# Fitting a minibinder to a DksA/TraR zinc finger protein

A surface crowded with charges is an awkward thing to bind. This mostly helical site mixes acidic and basic side chains with small hydrophobic patches, so a binder has to cover the greasy parts while accommodating polar groups that are already comfortable in water. The target is a zinc finger DksA/TraR C4-type domain-containing protein from the Patescibacteria group, and its partner is an 80-residue minibinder.

Target sequence: MTKDELKKLDDDLAQEEKVIRNQLSSIAKENPLVKGDFDVVVEDLGKSQEDAAQEAGDLDRDQALVDALERRLKEITSTRQKIKSGKYGKCDNCASEISVARLKAMPVASLCISCAQKPR

Starting binder sequence: SYREAVRQLERLRNDPRAAEQAVPIFETPDDFREAVEMAIIRAILVIRNAGSSEETREELARLFRIHLSYVVDALRLAAQ

Co-folded model of the target and the binder:
Amino acid sequence: MTKDELKKLDDDLAQEEKVIRNQLSSIAKENPLVKGDFDVVVEDLGKSQEDAAQEAGDLDRDQALVDALERRLKEITSTRQKIKSGKYGKCDNCASEISVARLKAMPVASLCISCAQKPR
Amino acid sequence: SYREAVRQLERLRNDPRAAEQAVPIFETPDDFREAVEMAIIRAILVIRNAGSSEETREELARLFRIHLSYVVDALRLAAQ
Repeated sequence: MTKDELKKLDDDLAQEEKVIRNQLSSIAKENPLVKGDFDVVVEDLGKSQEDAAQEAGDLDRDQALVDALERRLKEITSTRQKIKSGKYGKCDNCASEISVARLKAMPVASLCISCAQKPR
Repeated sequence: SYREAVRQLERLRNDPRAAEQAVPIFETPDDFREAVEMAIIRAILVIRNAGSSEETREELARLFRIHLSYVVDALRLAAQ
């Protein structure tokens, strides 16, 4: 990818990072029973335990949202660090180039296909 | 509508033919399903924030379109 494309990508990732942190904070305030690593989003939220008469489906939905957003946030911050260090587009495991097609579909991809298919 | 988009994306997530078609680009069916799931999450965030500020609604809508384009463009490239 060109230097200009990497700058555009980093700017887009920075914007998405801000939005994700705001949404995690919002979800934590609306449903204090949702568990998450809020250290990466906000400082201590000082949650109070509200009555959990909330429907189990709503809690499960909010928990799934937090889990997905936290996973995305880690991908974003990792990818931004790779752009800064000149490692973007290289596999974290074997340092091979990740295909351009894979990066266009998954800009935060950290592994080439070979390493992505290995058992975890 | 975003609710209709969620239904269509859920059908796509559950369609093994679409996942197999995307393999040249996503390289595994599970990677494709994860990308579709992220688009669903973005659409749900737009719905959840209908009462939010104009700035927030616009940014969430933009993020949904970006993530949706990743899925759509990958399927188009795989078809070529």

All structures here are computed rather than measured, as is every verdict on whether a swap raises, lowers or preserves binding. Each trial makes one swap in the binder and compares it with the parent sequence, meaning the best design so far.

1. With histidine in place of Arg48, on helix 3, the binder is predicted to underperform the parent sequence. The arginine forms a salt bridge with the target's Glu30, whereas the histidine cannot be placed reliably. Histidine is shorter and mostly uncharged at neutral pH, so it probably lacks both the reach and the charge for this pairing. Arg48 stays.

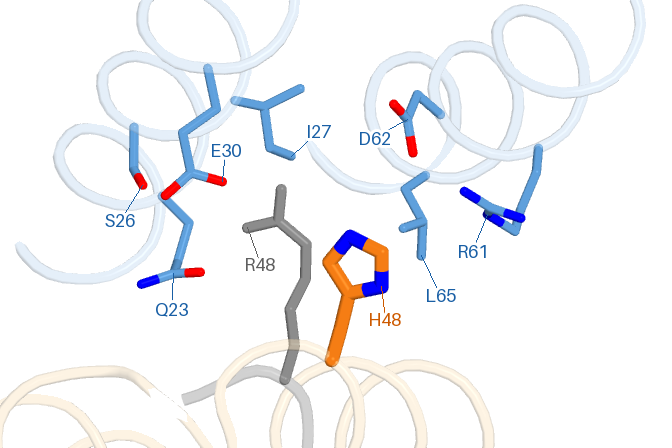
Histidine (orange) in place of Arg48 (gray), with target residues including Glu30, Asp62 and Leu65 in blue. Dashes in these pictures mark polar contacts in a single prediction; the discussion ignores those that don't recur across predictions.

2. Modeled next is aspartate in place of Asn49, also on helix 3, and it appears to impair binding. Asn49 makes a hydrogen bond to the target's Gln23, while the aspartate's position is uncertain. The side chains are nearly the same shape, so the likely cost is exchanging an amide, which can donate hydrogen bonds, for a charged acceptor. Asn49 stays.

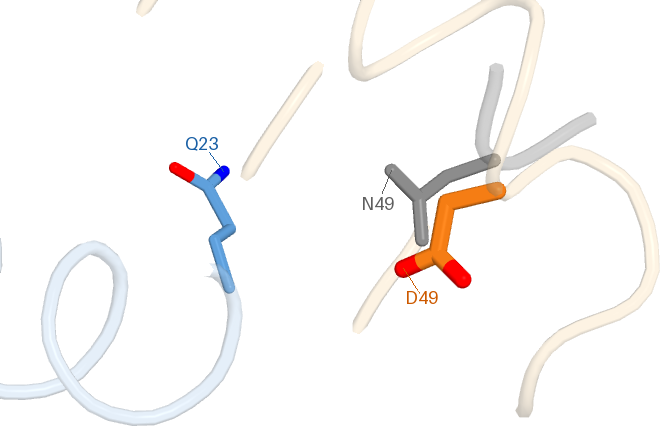
Aspartate in place of Asn49, with the target's Gln23.

3. With valine in place of Leu60, on helix 4, the predicted interaction is essentially unaffected. Leucine rests against the target's Val19, which the shorter valine only grazes. Elsewhere, the binder's Glu27 gains a hydrogen bond to the target's Ser99. A little lost packing seems affordable here, but with no advantage, the swap is left behind.

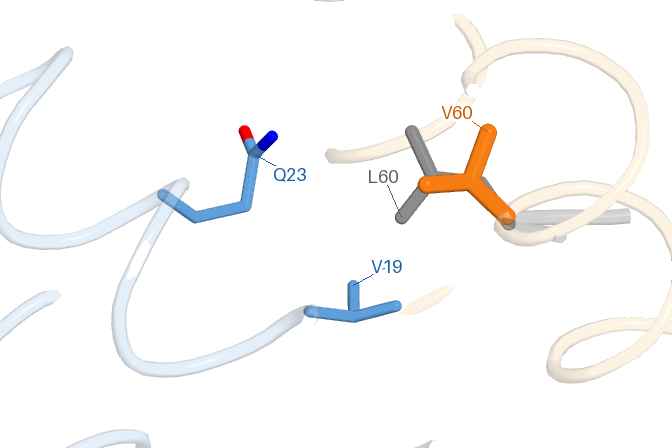
Valine in place of Leu60, with the target's Val19 and Gln23.

4. Taken on its own, tyrosine in place of Glu27, in the loop between helices 2 and 3, is predicted to favor binding by a large margin. Glutamate lies against the target's Arg102 and Ile113 and forms a salt bridge with that arginine; tyrosine sits on the target's Ala105 instead. The binder's Phe26 trades the target's Met106 for Ala101, while binder residues Thr28 and Ile41 reach the target's Ala116 and Leu69, respectively. This wider repacking may be worth more than the exposed charge pair was. The variant becomes the parent sequence.

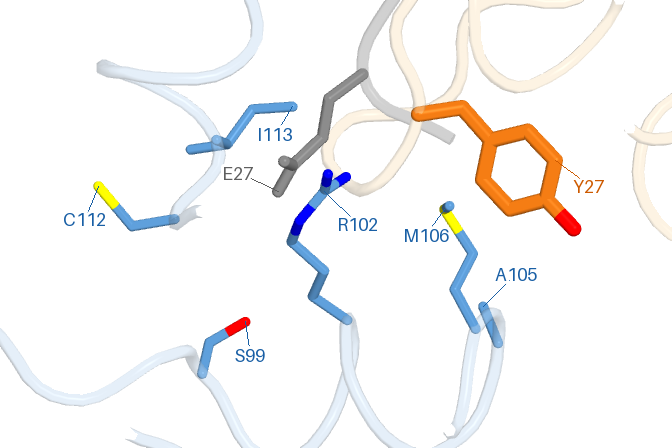
Tyrosine in place of Glu27, with target residues including Arg102, Ala105 and Ile113.

5. Computationally, the binder carrying glutamine in place of Leu63, on helix 4, binds more favorably than the parent sequence. Leucine touches the target's Glu16 and Val19. Glutamine keeps only the Glu16 contact, and the binder's Arg42 now meets the target's Ile20. An amide is plausibly a better neighbor for a carboxylate than a hydrocarbon is. Gln63 is carried forward alongside Tyr27.

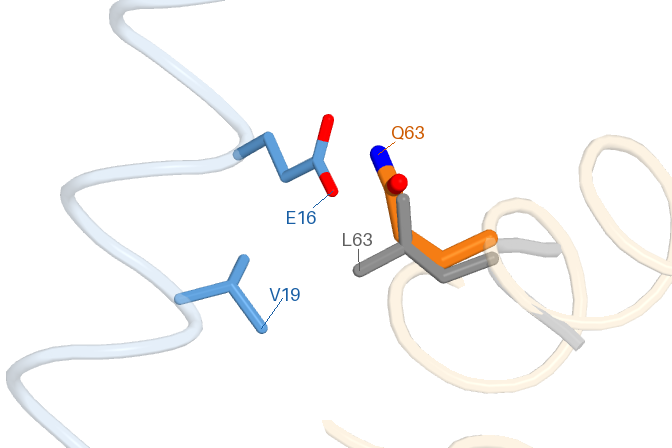
Glutamine in place of Leu63, with the target's Glu16 and Val19.

6. Arginine in place of Tyr70, on helix 4, is predicted to roughly match the parent sequence. The tyrosine only brushes the target's Ala105 and Pro107, so there may be little to lose. Arginine brings its positive charge near the target's Arg72, while the binder's Tyr27 gains contact with the target's Met106. Any repulsion seems mild or offset. Tyr70 stays.

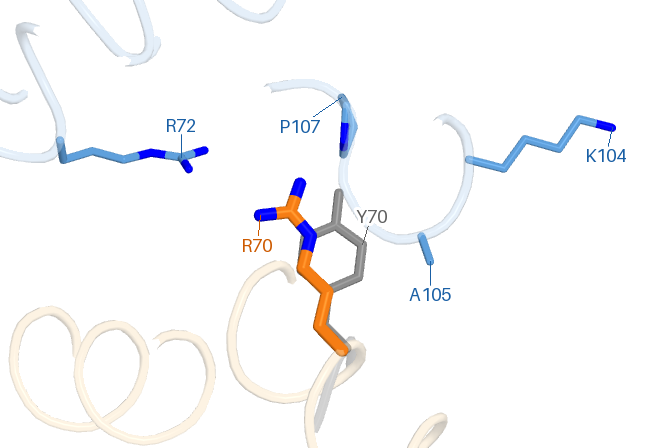
Arginine in place of Tyr70, with the target's Arg72, Lys104, Ala105 and Pro107.

7. Here the model has methionine in place of Leu60, and the swap appears to impair binding. In the current parent sequence, this helix 4 leucine leans on the target's Gln23. Methionine keeps that contact and adds the target's Val19, so the contacts do not explain the result. The cost of ordering a more flexible side chain is one possibility. Leu60 stays.

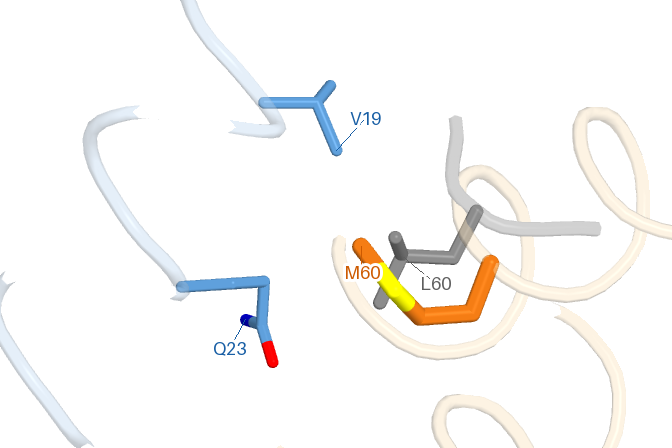
Methionine in place of Leu60, with the target's Val19 and Gln23.

8. With valine in place of Phe26, on helix 2, the computed interaction is about the same. Both residues hydrogen-bond to the target's Arg102 through the backbone, which may be why the ring is dispensable. Valine also nestles against the target's Ala101, and farther off the binder's Arg48 comes near the target's similarly charged Arg61. Phe26 stays.

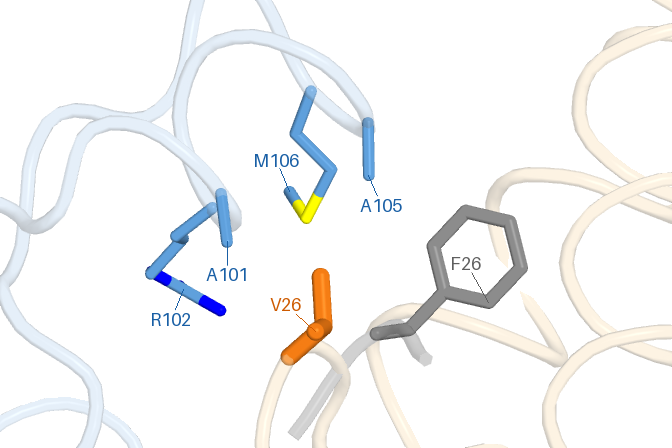
Valine in place of Phe26, with the target's Ala101, Arg102, Ala105 and Met106.

9. By itself, tryptophan in place of Ile41, on helix 3, is predicted to disfavor binding. Isoleucine fits a hydrophobic patch formed by the target's Leu65, Ala68 and Leu69. Tryptophan loses Leu69 and spreads onto the target's Arg61 and Ala64. Although the binder's Tyr27 picks up the target's Met106, binder residues Arg42, Ile44 and His67 lose their respective contacts with the target's Ile20, Leu65 and Glu16. The bulky ring probably wedges the surrounding surfaces apart. Ile41 stays.

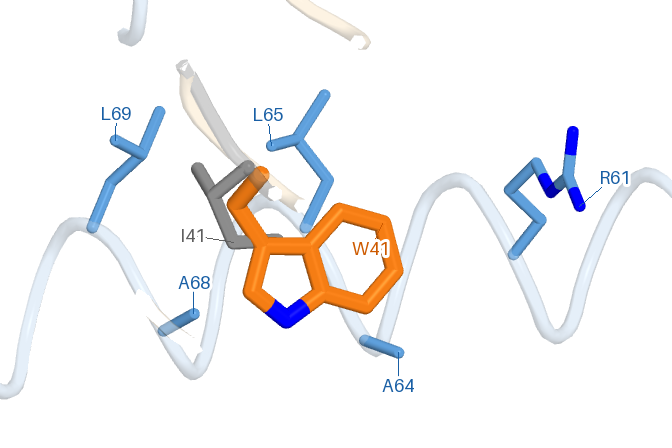
Tryptophan in place of Ile41, with the target's Arg61, Ala64, Leu65, Ala68 and Leu69.

10. Tyrosine in place of Arg48 is expected to underperform the parent sequence. By now this helix 3 arginine forms salt bridges with the target's Glu30 and Asp62. Tyrosine hydrogen-bonds to Asp62 and lies against it and the target's Leu65, while the binder's Gln63 gains the target's Val19. These neutral contacts apparently cannot replace a positive charge between acids, a reading that also fits the histidine trial. Arg48 stays.

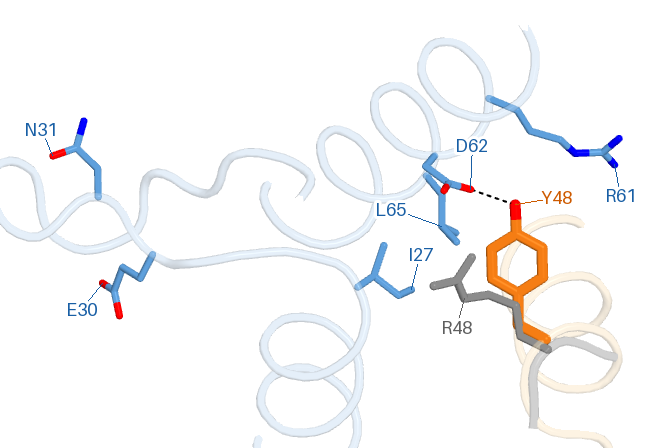
Tyrosine in place of Arg48, with target residues including Glu30, Asp62 and Leu65.

11. Glutamine in place of Glu59, on helix 4, comes out about level with the parent sequence in predicted binding. Glutamate touches the target's Gln15 and Val19, and glutamine retains Val19. Elsewhere, the binder's Tyr27 meets the target's Met106, and the binder's Arg48 approaches the target's Arg61. Glu59 has no salt bridge in the parent sequence, which may be why its charge matters little. The swap is not kept.

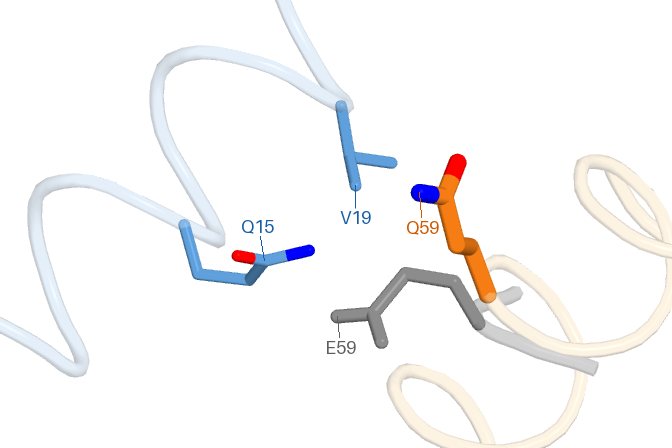
Glutamine in place of Glu59, with the target's Gln15 and Val19.

12. Modeled in this trial is lysine in place of Asp31, on helix 3, and it appears to weaken binding. Both side chains touch the target's Met106, but only aspartate forms a salt bridge with the target's Arg102. Binder residues Thr28, Glu34 and Ile44 also lose their hold on the target's Ala116, Arg71 and Leu65, respectively. New hydrogen bonds from the binder's Tyr27 and Glu59 to the target's Ser99 and Gln15 seem not to compensate. Charge reversal is the likely cause, and Asp31 stays.

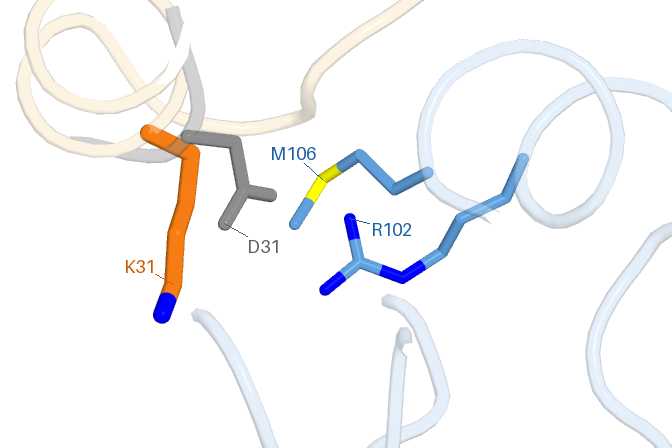
Lysine in place of Asp31, with the target's Arg102 and Met106.

13. With tyrosine in place of Arg42, on helix 3, the predicted interaction benefits. Arginine contacts the target's Ile20 and forms a salt bridge with its Glu16, but also sits close to the target's Arg72. Tyrosine lies against Glu16 and hydrogen-bonds to it, while the binder's Thr28 slips off the target's Gln117. Relief from repulsion by Arg72 plausibly outweighs the lost salt bridge. Tyr42 joins the parent sequence.

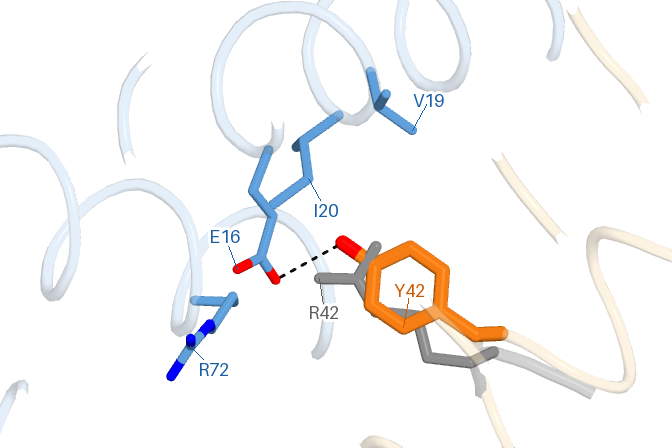
Tyrosine in place of Arg42, with the target's Glu16, Val19, Ile20 and Arg72.

14. Taken alone, glycine in place of Tyr27, in the loop, appears to favor binding in the model. The ring's contact with the target's Ala105 gives way to a backbone hydrogen bond with the target's Gln117. Binder residues Ile25, Phe26 and Thr28 settle onto the target's Ala101, Met106 and Gln117, respectively, though Phe26 gives up packing against the target's Ala101 and Arg102. Glycine's backbone freedom may let the loop seat better, suggesting that the earlier gain here owed more to removing glutamate than to adding a ring. Gly27 is carried forward.

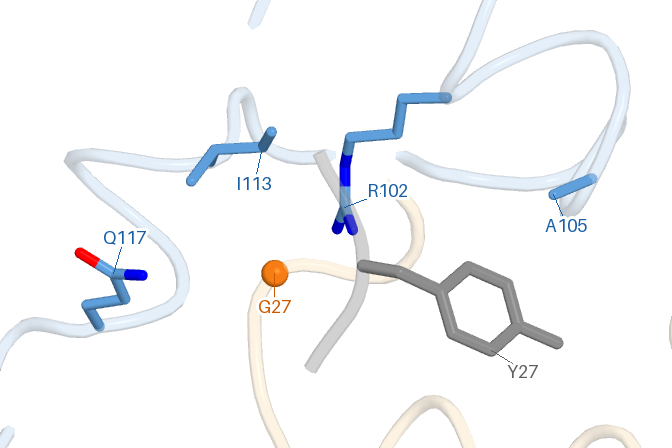
Glycine in place of Tyr27, with the target's Arg102, Ala105, Ile113 and Gln117.

15. Computationally, the binder carrying lysine in place of Arg62, on helix 4, binds comparably to the parent sequence. Arginine forms a salt bridge with the target's Asp12, whereas lysine finds no lasting partner. Meanwhile, the binder's Glu59 leaves the target's Gln15 for a salt bridge with its Lys18, and the binder's Leu60 gains the target's Val19. These changes may roughly cancel. Arg62 stays.

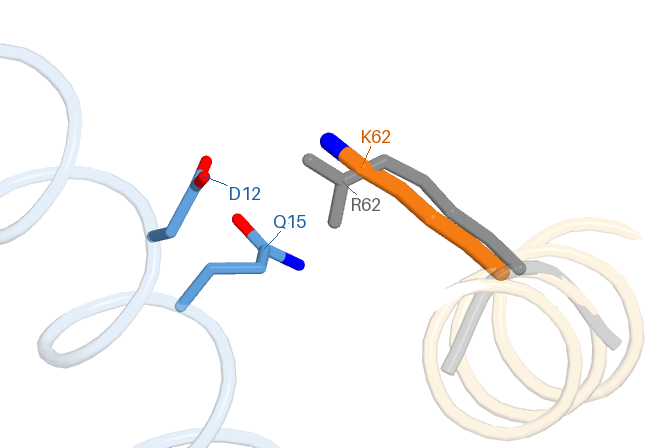
Lysine in place of Arg62, with the target's Asp12 and Gln15.

16. Aspartate in place of Tyr42, on helix 3, is predicted to roughly match the parent sequence. Tyrosine's packing and hydrogen bond with the target's Glu16 disappear, and aspartate makes no persistent contact. The binder's His67 now rests on Glu16 and hydrogen-bonds to the target's Arg72, while the binder's Ile41 loses the target's Ala68. His67 may be compensating, but the tie also suggests that shedding arginine matters more here than gaining tyrosine. Tyr42 stays.

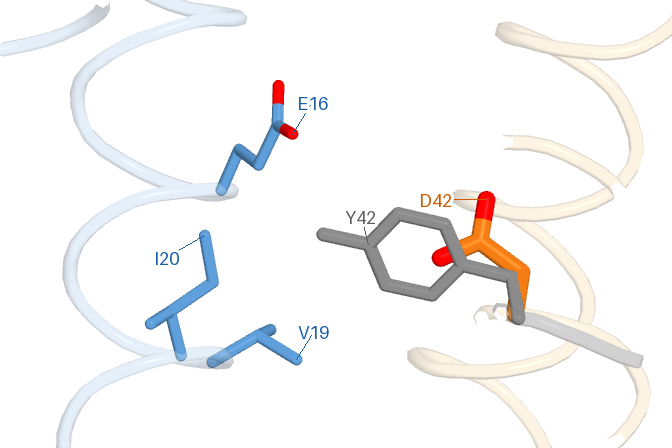
Aspartate in place of Tyr42, with the target's Glu16, Val19 and Ile20.

The best design of the series is the one from trial 14, with glycine in place of Glu27, tyrosine in place of Arg42 and glutamine in place of Leu63. It ranks far above the start in predicted binding, and its interface is modeled with confidence.

Final binder sequence: SYREAVRQLERLRNDPRAAEQAVPIFGTPDDFREAVEMAIIYAILVIRNAGSSEETREELARQFRIHLSYVVDALRLAAQ

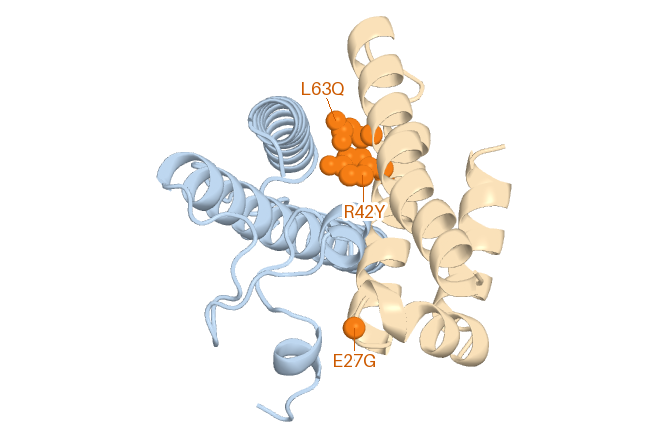
The final complex, with the target in pale blue, the binder in pale orange and the side chains that differ from the start as orange spheres.

For this target, the predictions favor an interface built around the binder's helix 3. They prefer an acid at position 31 for the target's Arg102, and a medium-sized hydrophobic side chain at 41 for its Leu65, Ala68 and Leu69 patch. Position 48 does best with a long, positive side chain between the target's Glu30 and Asp62, and position 49 with a neutral amide for its Gln23. Around these, the models favor glycine at loop position 27, a polar, uncharged residue at 63 beside the target's Glu16, and tyrosine or aspartate at 42. Leucine or valine serves at 60, and binder positions 26, 59, 62 and 70 each tolerate the one alternative tried.

In the binder, the predictions argue against a positive charge at 31 or 42, a bulky ring at 41, histidine or tyrosine at 48, an acid at 27 or 49, and methionine at 60. They also suggest judging each salt bridge by its surroundings: those at 31 and 48 appear worth keeping, while the design ranks higher without those at 27 and 42.